Designing a nanobody against a killer suppression protein

The surface this nanobody covers is mostly helical, a mix of charged and hydrophobic side chains bordered by loops. It belongs to the killer suppression protein of Candidatus Falkowbacteria. All structures and binding outcomes here are computed predictions, with nothing measured in the laboratory.

Target: MEIHYTKKALKKMCPDWQCIRSFGDLIGRITLRRIIELKAAACLEDLKNAPGRHEELKGDRRLQLSCRLDASRRLIYTPFGNPSDYIENNGLVWKKVNAVEIIEAVNYHQE

Starting nanobody: QVQLQESGGGLVQAGGSLRLSCAASGSIFSLDLLGWYRQAPGKQRELVAVIYLGETFYADSVKGRFTISRDNAKNTVYLQMDSLRPEDTAVYYCNADYEGPVYRSYWGQGTQVTVSS

Numbering is sequential along each chain and follows no antibody scheme. Mutated residues are always the binder's, and the partners they touch are the target's. Each variant is made from, and compared with, the best design so far, called the baseline.

In CDR3, Glu99 forms salt bridges with target Arg33 and Arg34, while Tyr103 rests on Leu26 and Ile30. What happens if we mutate Glu99 to Thr and Tyr103 to Asn?

Result: The pair is expected to reduce affinity sharply. No reliable bound structure emerges, so neither mutation can be singled out.

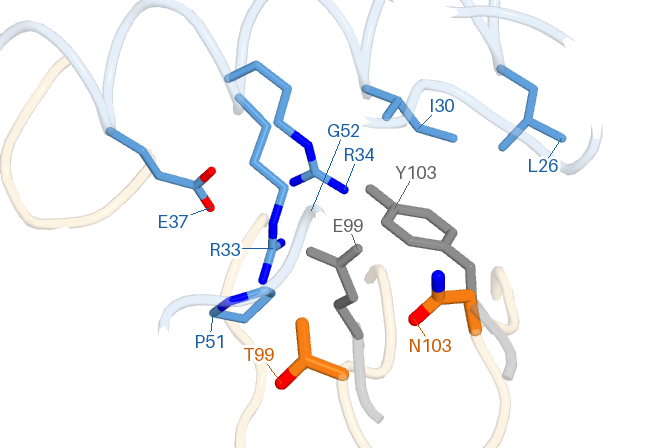
Glu99 to Thr and Tyr103 to Asn overlaid on the baseline pose, with old side chains gray, new ones orange, and target residues including Ile30 and Arg33 blue. Dashes in these pictures mark polar contacts in a single prediction; only those that persist from model to model count as bonds in the text.

What if Glu99 to Thr comes instead with Phe57 to Leu, replacing a CDR2 ring that touches target Trp17, Leu32 and Ile36?

Result: Again a large reduction in affinity is expected, and the binder's placement is uncertain. Suspicion falls on the shared loss of glutamate, though it is not isolated.

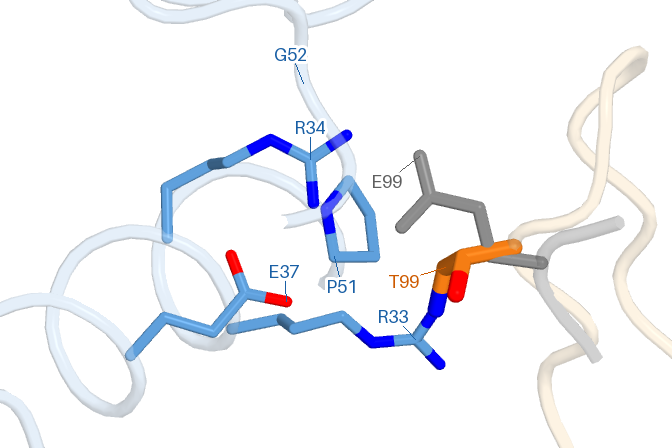
Glu99 to Thr near target Arg33 and Arg34.

Val50 touches target Trp17, and Asp97 pairs with Arg29. How do Val50 to Ile and Asp97 to Leu fare?

Result: This variant is expected to enhance affinity and becomes the baseline. Ile50 still meets Trp17, while Leu97 lies against Leu26, Arg29 and Ile30, and binder Tyr37 gains a hydrogen bond to Asp25. Burying nonpolar surface may outweigh the salt bridges lost here and elsewhere, but either mutation could contribute.

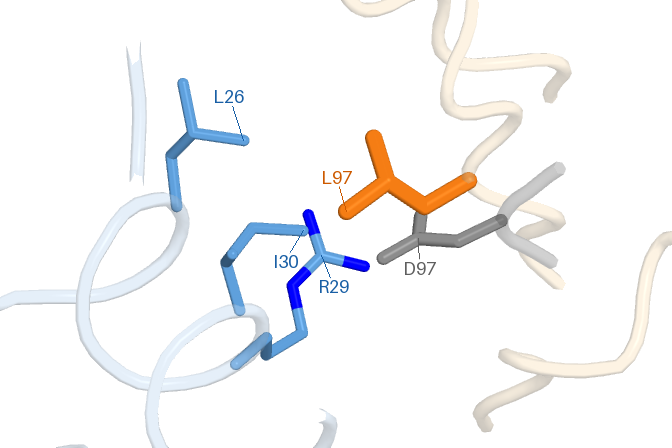
Asp97 to Leu among target Leu26, Arg29 and Ile30.

Tyr103 now contacts target Leu26, Ile30, Leu69 and Asp70, and hydrogen bonds to the Leu69 backbone. What does Tyr103 to Trp do?

Result: Enhanced affinity is expected, and Trp103 is carried forward. It keeps the backbone bond and lies against Ile30, Arg33 and Arg34. Its broad, electron-rich ring probably suits those arginines.

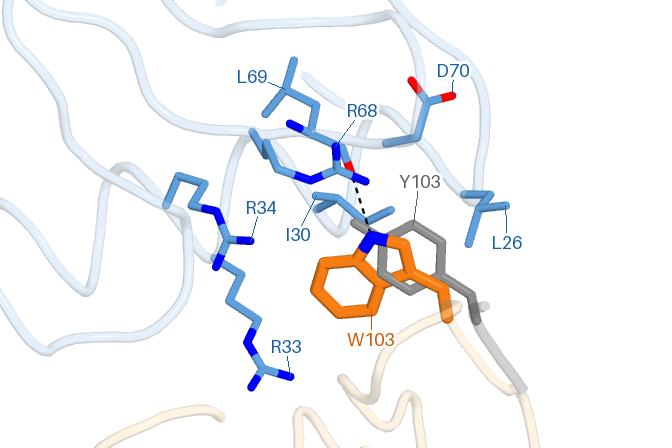
Tyr103 to Trp with target Ile30, Arg33, Arg34 and Leu69.

In CDR2, Glu55 touches target Ile36, Phe57 covers Asp16, Trp17, Leu32 and Ile36, and Tyr58 grazes Trp17. What follows from Glu55 to Tyr, Phe57 to Pro and Tyr58 to Arg?

Result: Together they are expected to enhance affinity, and all three enter the baseline. Tyr55 reaches Lys39 as well as Ile36, Pro57 gives up only Ile36, and Arg58 remains peripheral. Wider packing by tyrosine or stiffening by proline could be responsible.

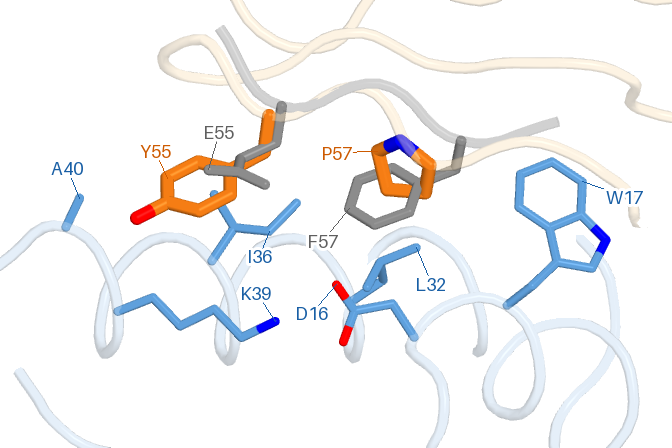
Phe57 to Pro and Glu55 to Tyr beside target Trp17, Ile36 and Lys39.

Arg58 only brushes target Trp17. What does reverting Arg58 to Tyr do?

Result: Expected affinity is about unchanged, and the baseline keeps Arg58. Tyrosine makes equally little contact, suggesting that the previous gain comes from position 55, 57 or both.

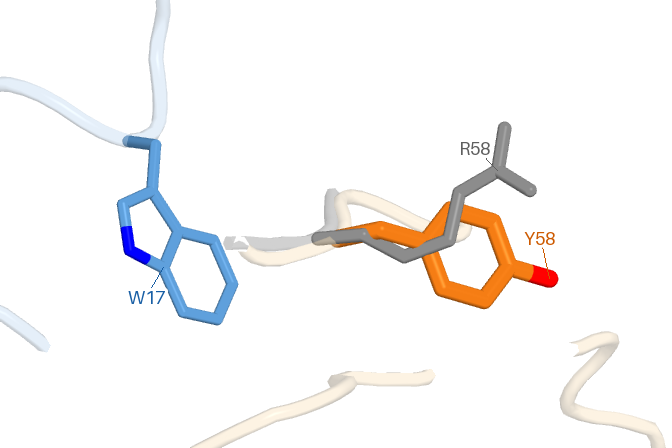
Arg58 to Tyr near target Trp17.

Binder Leu33 touches target Arg33, Tyr52 hydrogen bonds to Arg33 and Glu37, and Glu99 bridges Arg33 and Arg34. What of Leu33 to Glu, Tyr52 to Gln and Glu99 to Thr?

Result: The combination is expected to reduce affinity greatly and yields no dependable complex. Altering several partners of Arg33 at once may be the cause.

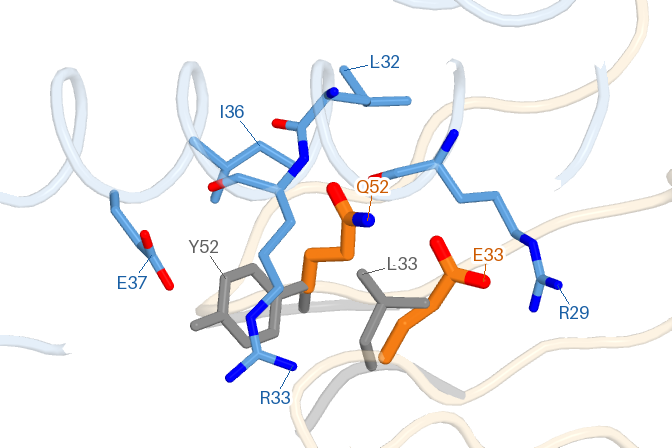
Tyr52 to Gln and Leu33 to Glu overlaid on the baseline pose, near target Arg33 and Glu37.

Ala59 sits against target Trp17, and Leu97 against Leu26 and Arg29. How does the interface respond to Ala59 to Arg and Leu97 to Phe?

Result: Reduced affinity is expected. Arg59 retains Trp17, but Phe97 trades Arg29 for Ile30, and binder Tyr37 and Trp103 lose hydrogen bonds to Asp25 and Leu69. The added bulk may displace neighbors.

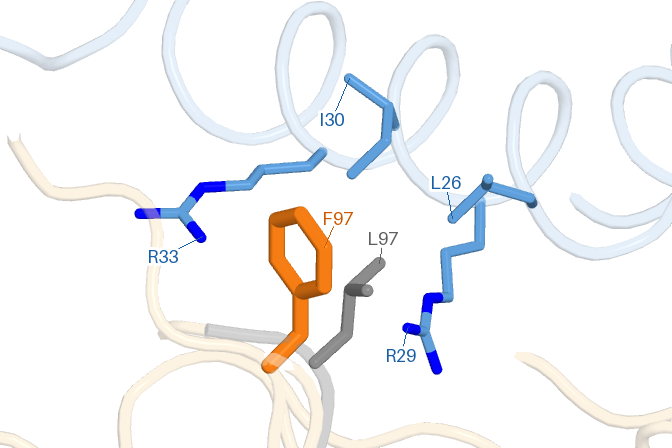
Leu97 to Phe with target Leu26, Arg29 and Ile30.

Ile50 now meets target Leu32, Leu53 touches Ile36 and Glu37, and Ala59 adjoins Trp17. What about Ile50 to Val, Leu53 to Ser and Ala59 to Phe?

Result: Affinity is expected to be much reduced, with no trustworthy structure to explain why. The starting design accommodates Val50, so the other two mutations seem likelier causes.

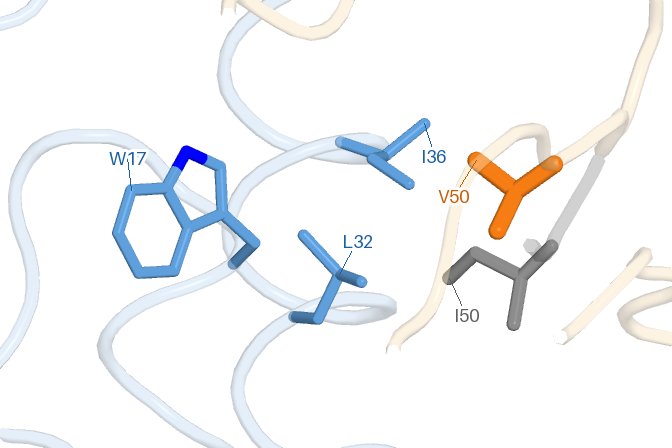
Ile50 to Val near target Trp17, Leu32 and Ile36.

Pro57 covers target Asp16, Trp17 and Leu32, Leu97 meets Leu26 and Arg29, and Trp103 spans Ile30, Arg33, Arg34 and the Leu69 loop. What comes of Pro57 to Leu, Leu97 to Asp and Trp103 to Ile?

Result: These mutations are expected to reduce affinity. Leu57 keeps the same partners and Asp97 regains its salt bridge, but Ile103 touches only Ile30, and binder Asn95 loses its bond to Arg29. Diminished CDR3 packing is a plausible reason.

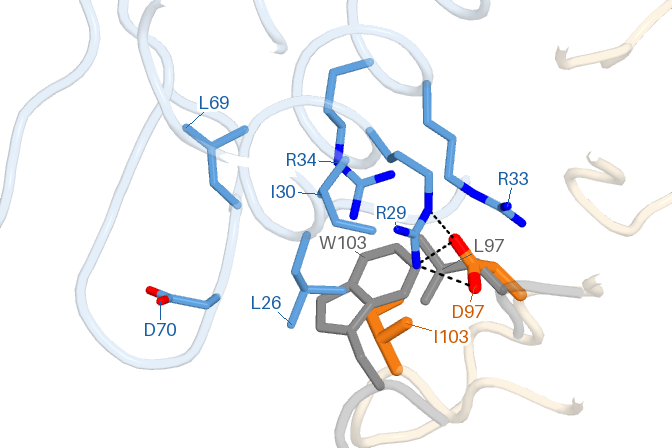
Trp103 to Ile and Leu97 to Asp with target Arg29, Ile30 and Leu69.

And what does Leu97 to Ala do alone, at the contact with target Leu26 and Arg29?

Result: This single mutation is expected to reduce affinity steeply. Ala97 hardly reaches Arg29, and binder Trp103 loses its backbone bond to Leu69. Alanine apparently offers neither leucine's packing nor aspartate's charge pairing.

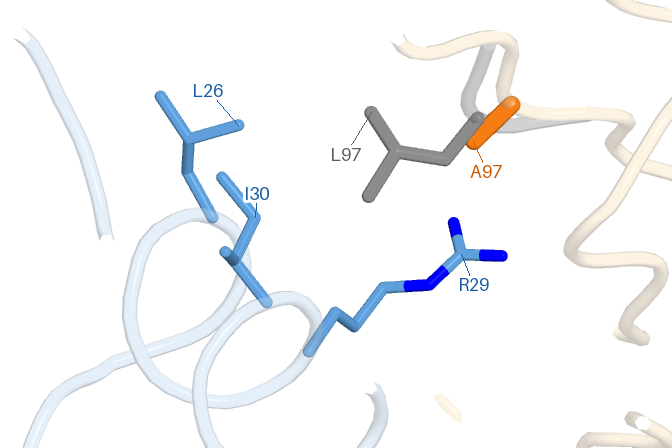
Leu97 to Ala beside target Leu26, Arg29 and Ile30.

Tyr52 bonds to target Arg33 and Glu37, Pro57 lies by Trp17, and Leu97 touches Leu26 and Arg29. Where do Tyr52 to Leu, Pro57 to Phe and Leu97 to Val lead?

Result: A large reduction in affinity is expected. Phe57 adds Ile36, but Leu52 makes neither hydrogen bond and Val97 no longer reaches Arg29. Those losses may add up.

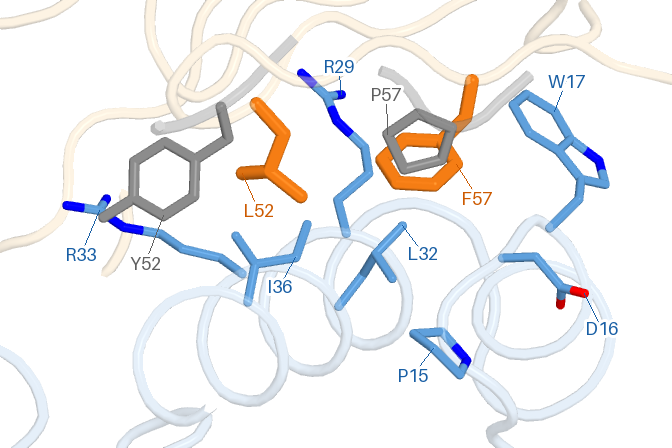
Pro57 to Phe and Tyr52 to Leu near target Trp17, Arg33 and Ile36.

Asn95 hydrogen bonds to target Arg29. What does a negative charge, Asn95 to Glu, bring?

Result: It is expected to leave affinity about the same, so Asn95 stays. Glu95 forms a salt bridge with Arg29, perhaps offset as binder Leu33 parts from Arg33 and Tyr37 loses its bond to Asp25.

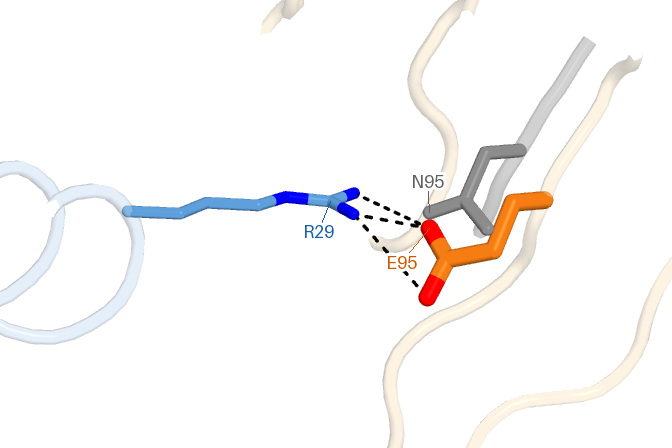
Asn95 to Glu facing target Arg29.

How about Asn95 to His, opposite the same target arginine?

Result: Histidine is expected to reduce affinity. It still hydrogen bonds to Arg29, and the losses elsewhere match those with glutamate, so the contacts do not explain the difference.

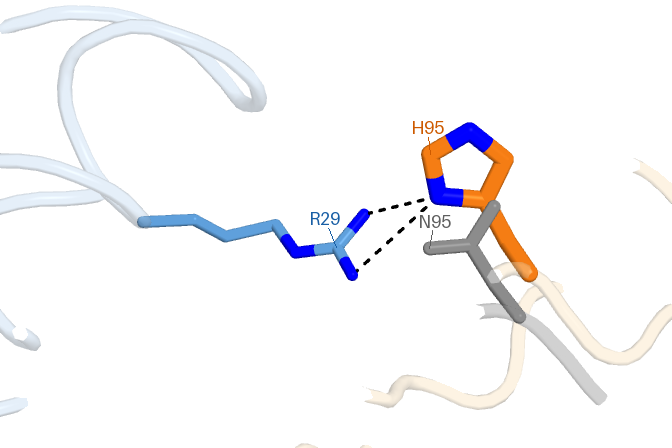
Asn95 to His facing target Arg29.

Leu53 touches target Ile36 and Glu37, Arg58 skims Trp17, and Trp103 stretches from Ile30 to the Leu69 loop. What do Leu53 to Ile, Arg58 to Ile and Trp103 to Asp produce?

Result: The expectation is reduced affinity. Ile53 loses Glu37, Ile58 stays marginal, and Asp103 pairs with Arg68. That salt bridge probably cannot replace tryptophan's packing and backbone bond.

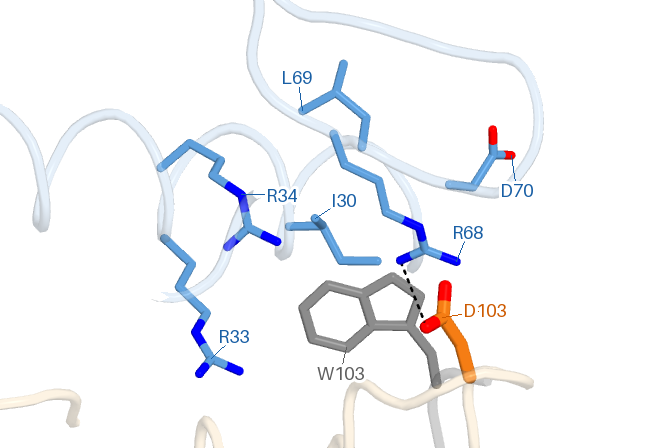
Trp103 to Asp with target Arg33, Arg34, Arg68 and Leu69.

Pro57 rests on target Asp16, Trp17 and Leu32, while Glu99 pairs with Arg33 and Arg34. What is the effect of Pro57 to Phe and Glu99 to Asp?

Result: They are expected to reduce affinity greatly. Phe57 adds Ile36, and Asp99 bridges Arg34 and Arg68 while merely touching Arg33. The lost Arg33 salt bridge may matter, as may the missing proline.

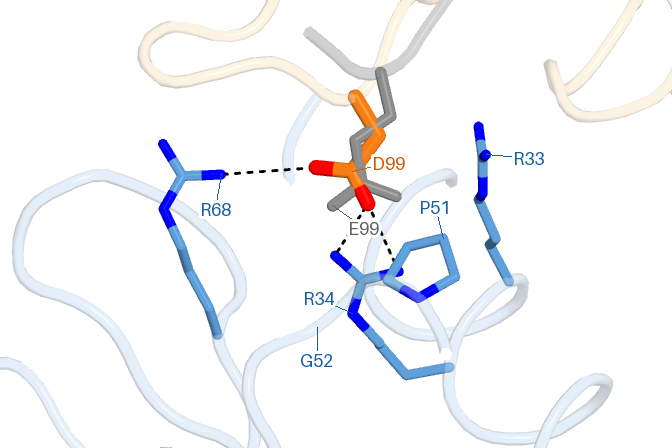
Glu99 to Asp among target Arg33, Arg34 and Arg68.

Tyr52 lies across target Arg33, Ile36 and Glu37, hydrogen bonding to both charged residues. What does Tyr52 to Leu do by itself?

Result: Reduced affinity is expected. Leu52 still touches Arg33 and Ile36 but lacks the hydrogen bonds, which suggests that tyrosine's polar contacts contribute. The drop is smaller than with Phe57 and Val97 alongside, implying that one or both add a cost.

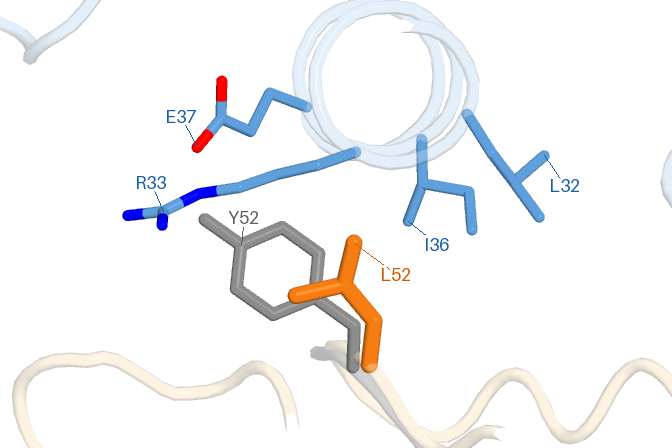
Tyr52 to Leu beside target Arg33, Ile36 and Glu37.

The best design carries Val50 to Ile, Glu55 to Tyr, Phe57 to Pro, Tyr58 to Arg, Asp97 to Leu and Tyr103 to Trp. Together these are expected to enhance affinity greatly over the start.

Final nanobody: QVQLQESGGGLVQAGGSLRLSCAASGSIFSLDLLGWYRQAPGKQRELVAIIYLGYTPRADSVKGRFTISRDNAKNTVYLQMDSLRPEDTAVYYCNALYEGPVWRSYWGQGTQVTVSS

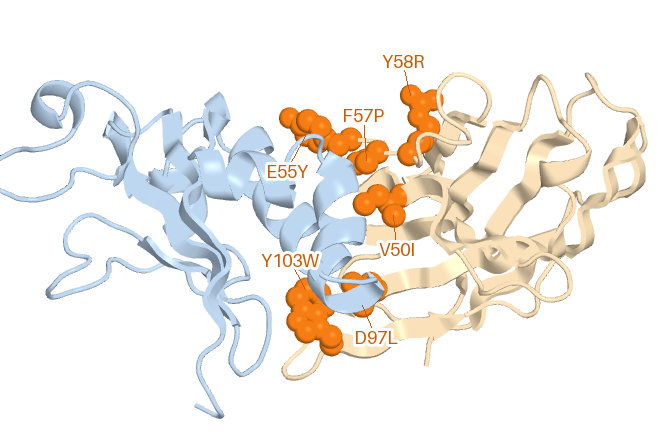
The final complex, with the target pale blue, the binder pale orange and side chains that differ from the start as orange spheres.

What, then, does this target want? The predictions favor packing against its arginines as well as pairing with their charges. In CDR3, that means a medium-sized hydrophobic Leu97 against target Leu26 and Arg29, and a broad aromatic Trp103 against Ile30, Arg33 and Arg34. Position 95 accepts Asn or Glu, and Glu99 appears worth keeping, although it is never mutated alone.

In CDR2, they favor a hydrogen-bonding ring at Tyr52, with Tyr55 and Pro57 supported as a pair and position 58 indifferent between Arg and Tyr. They argue against Ala97, His95 and Leu52 and, less directly, against shortening Glu99 or trading Trp103 for a small side chain, even one that gains a salt bridge.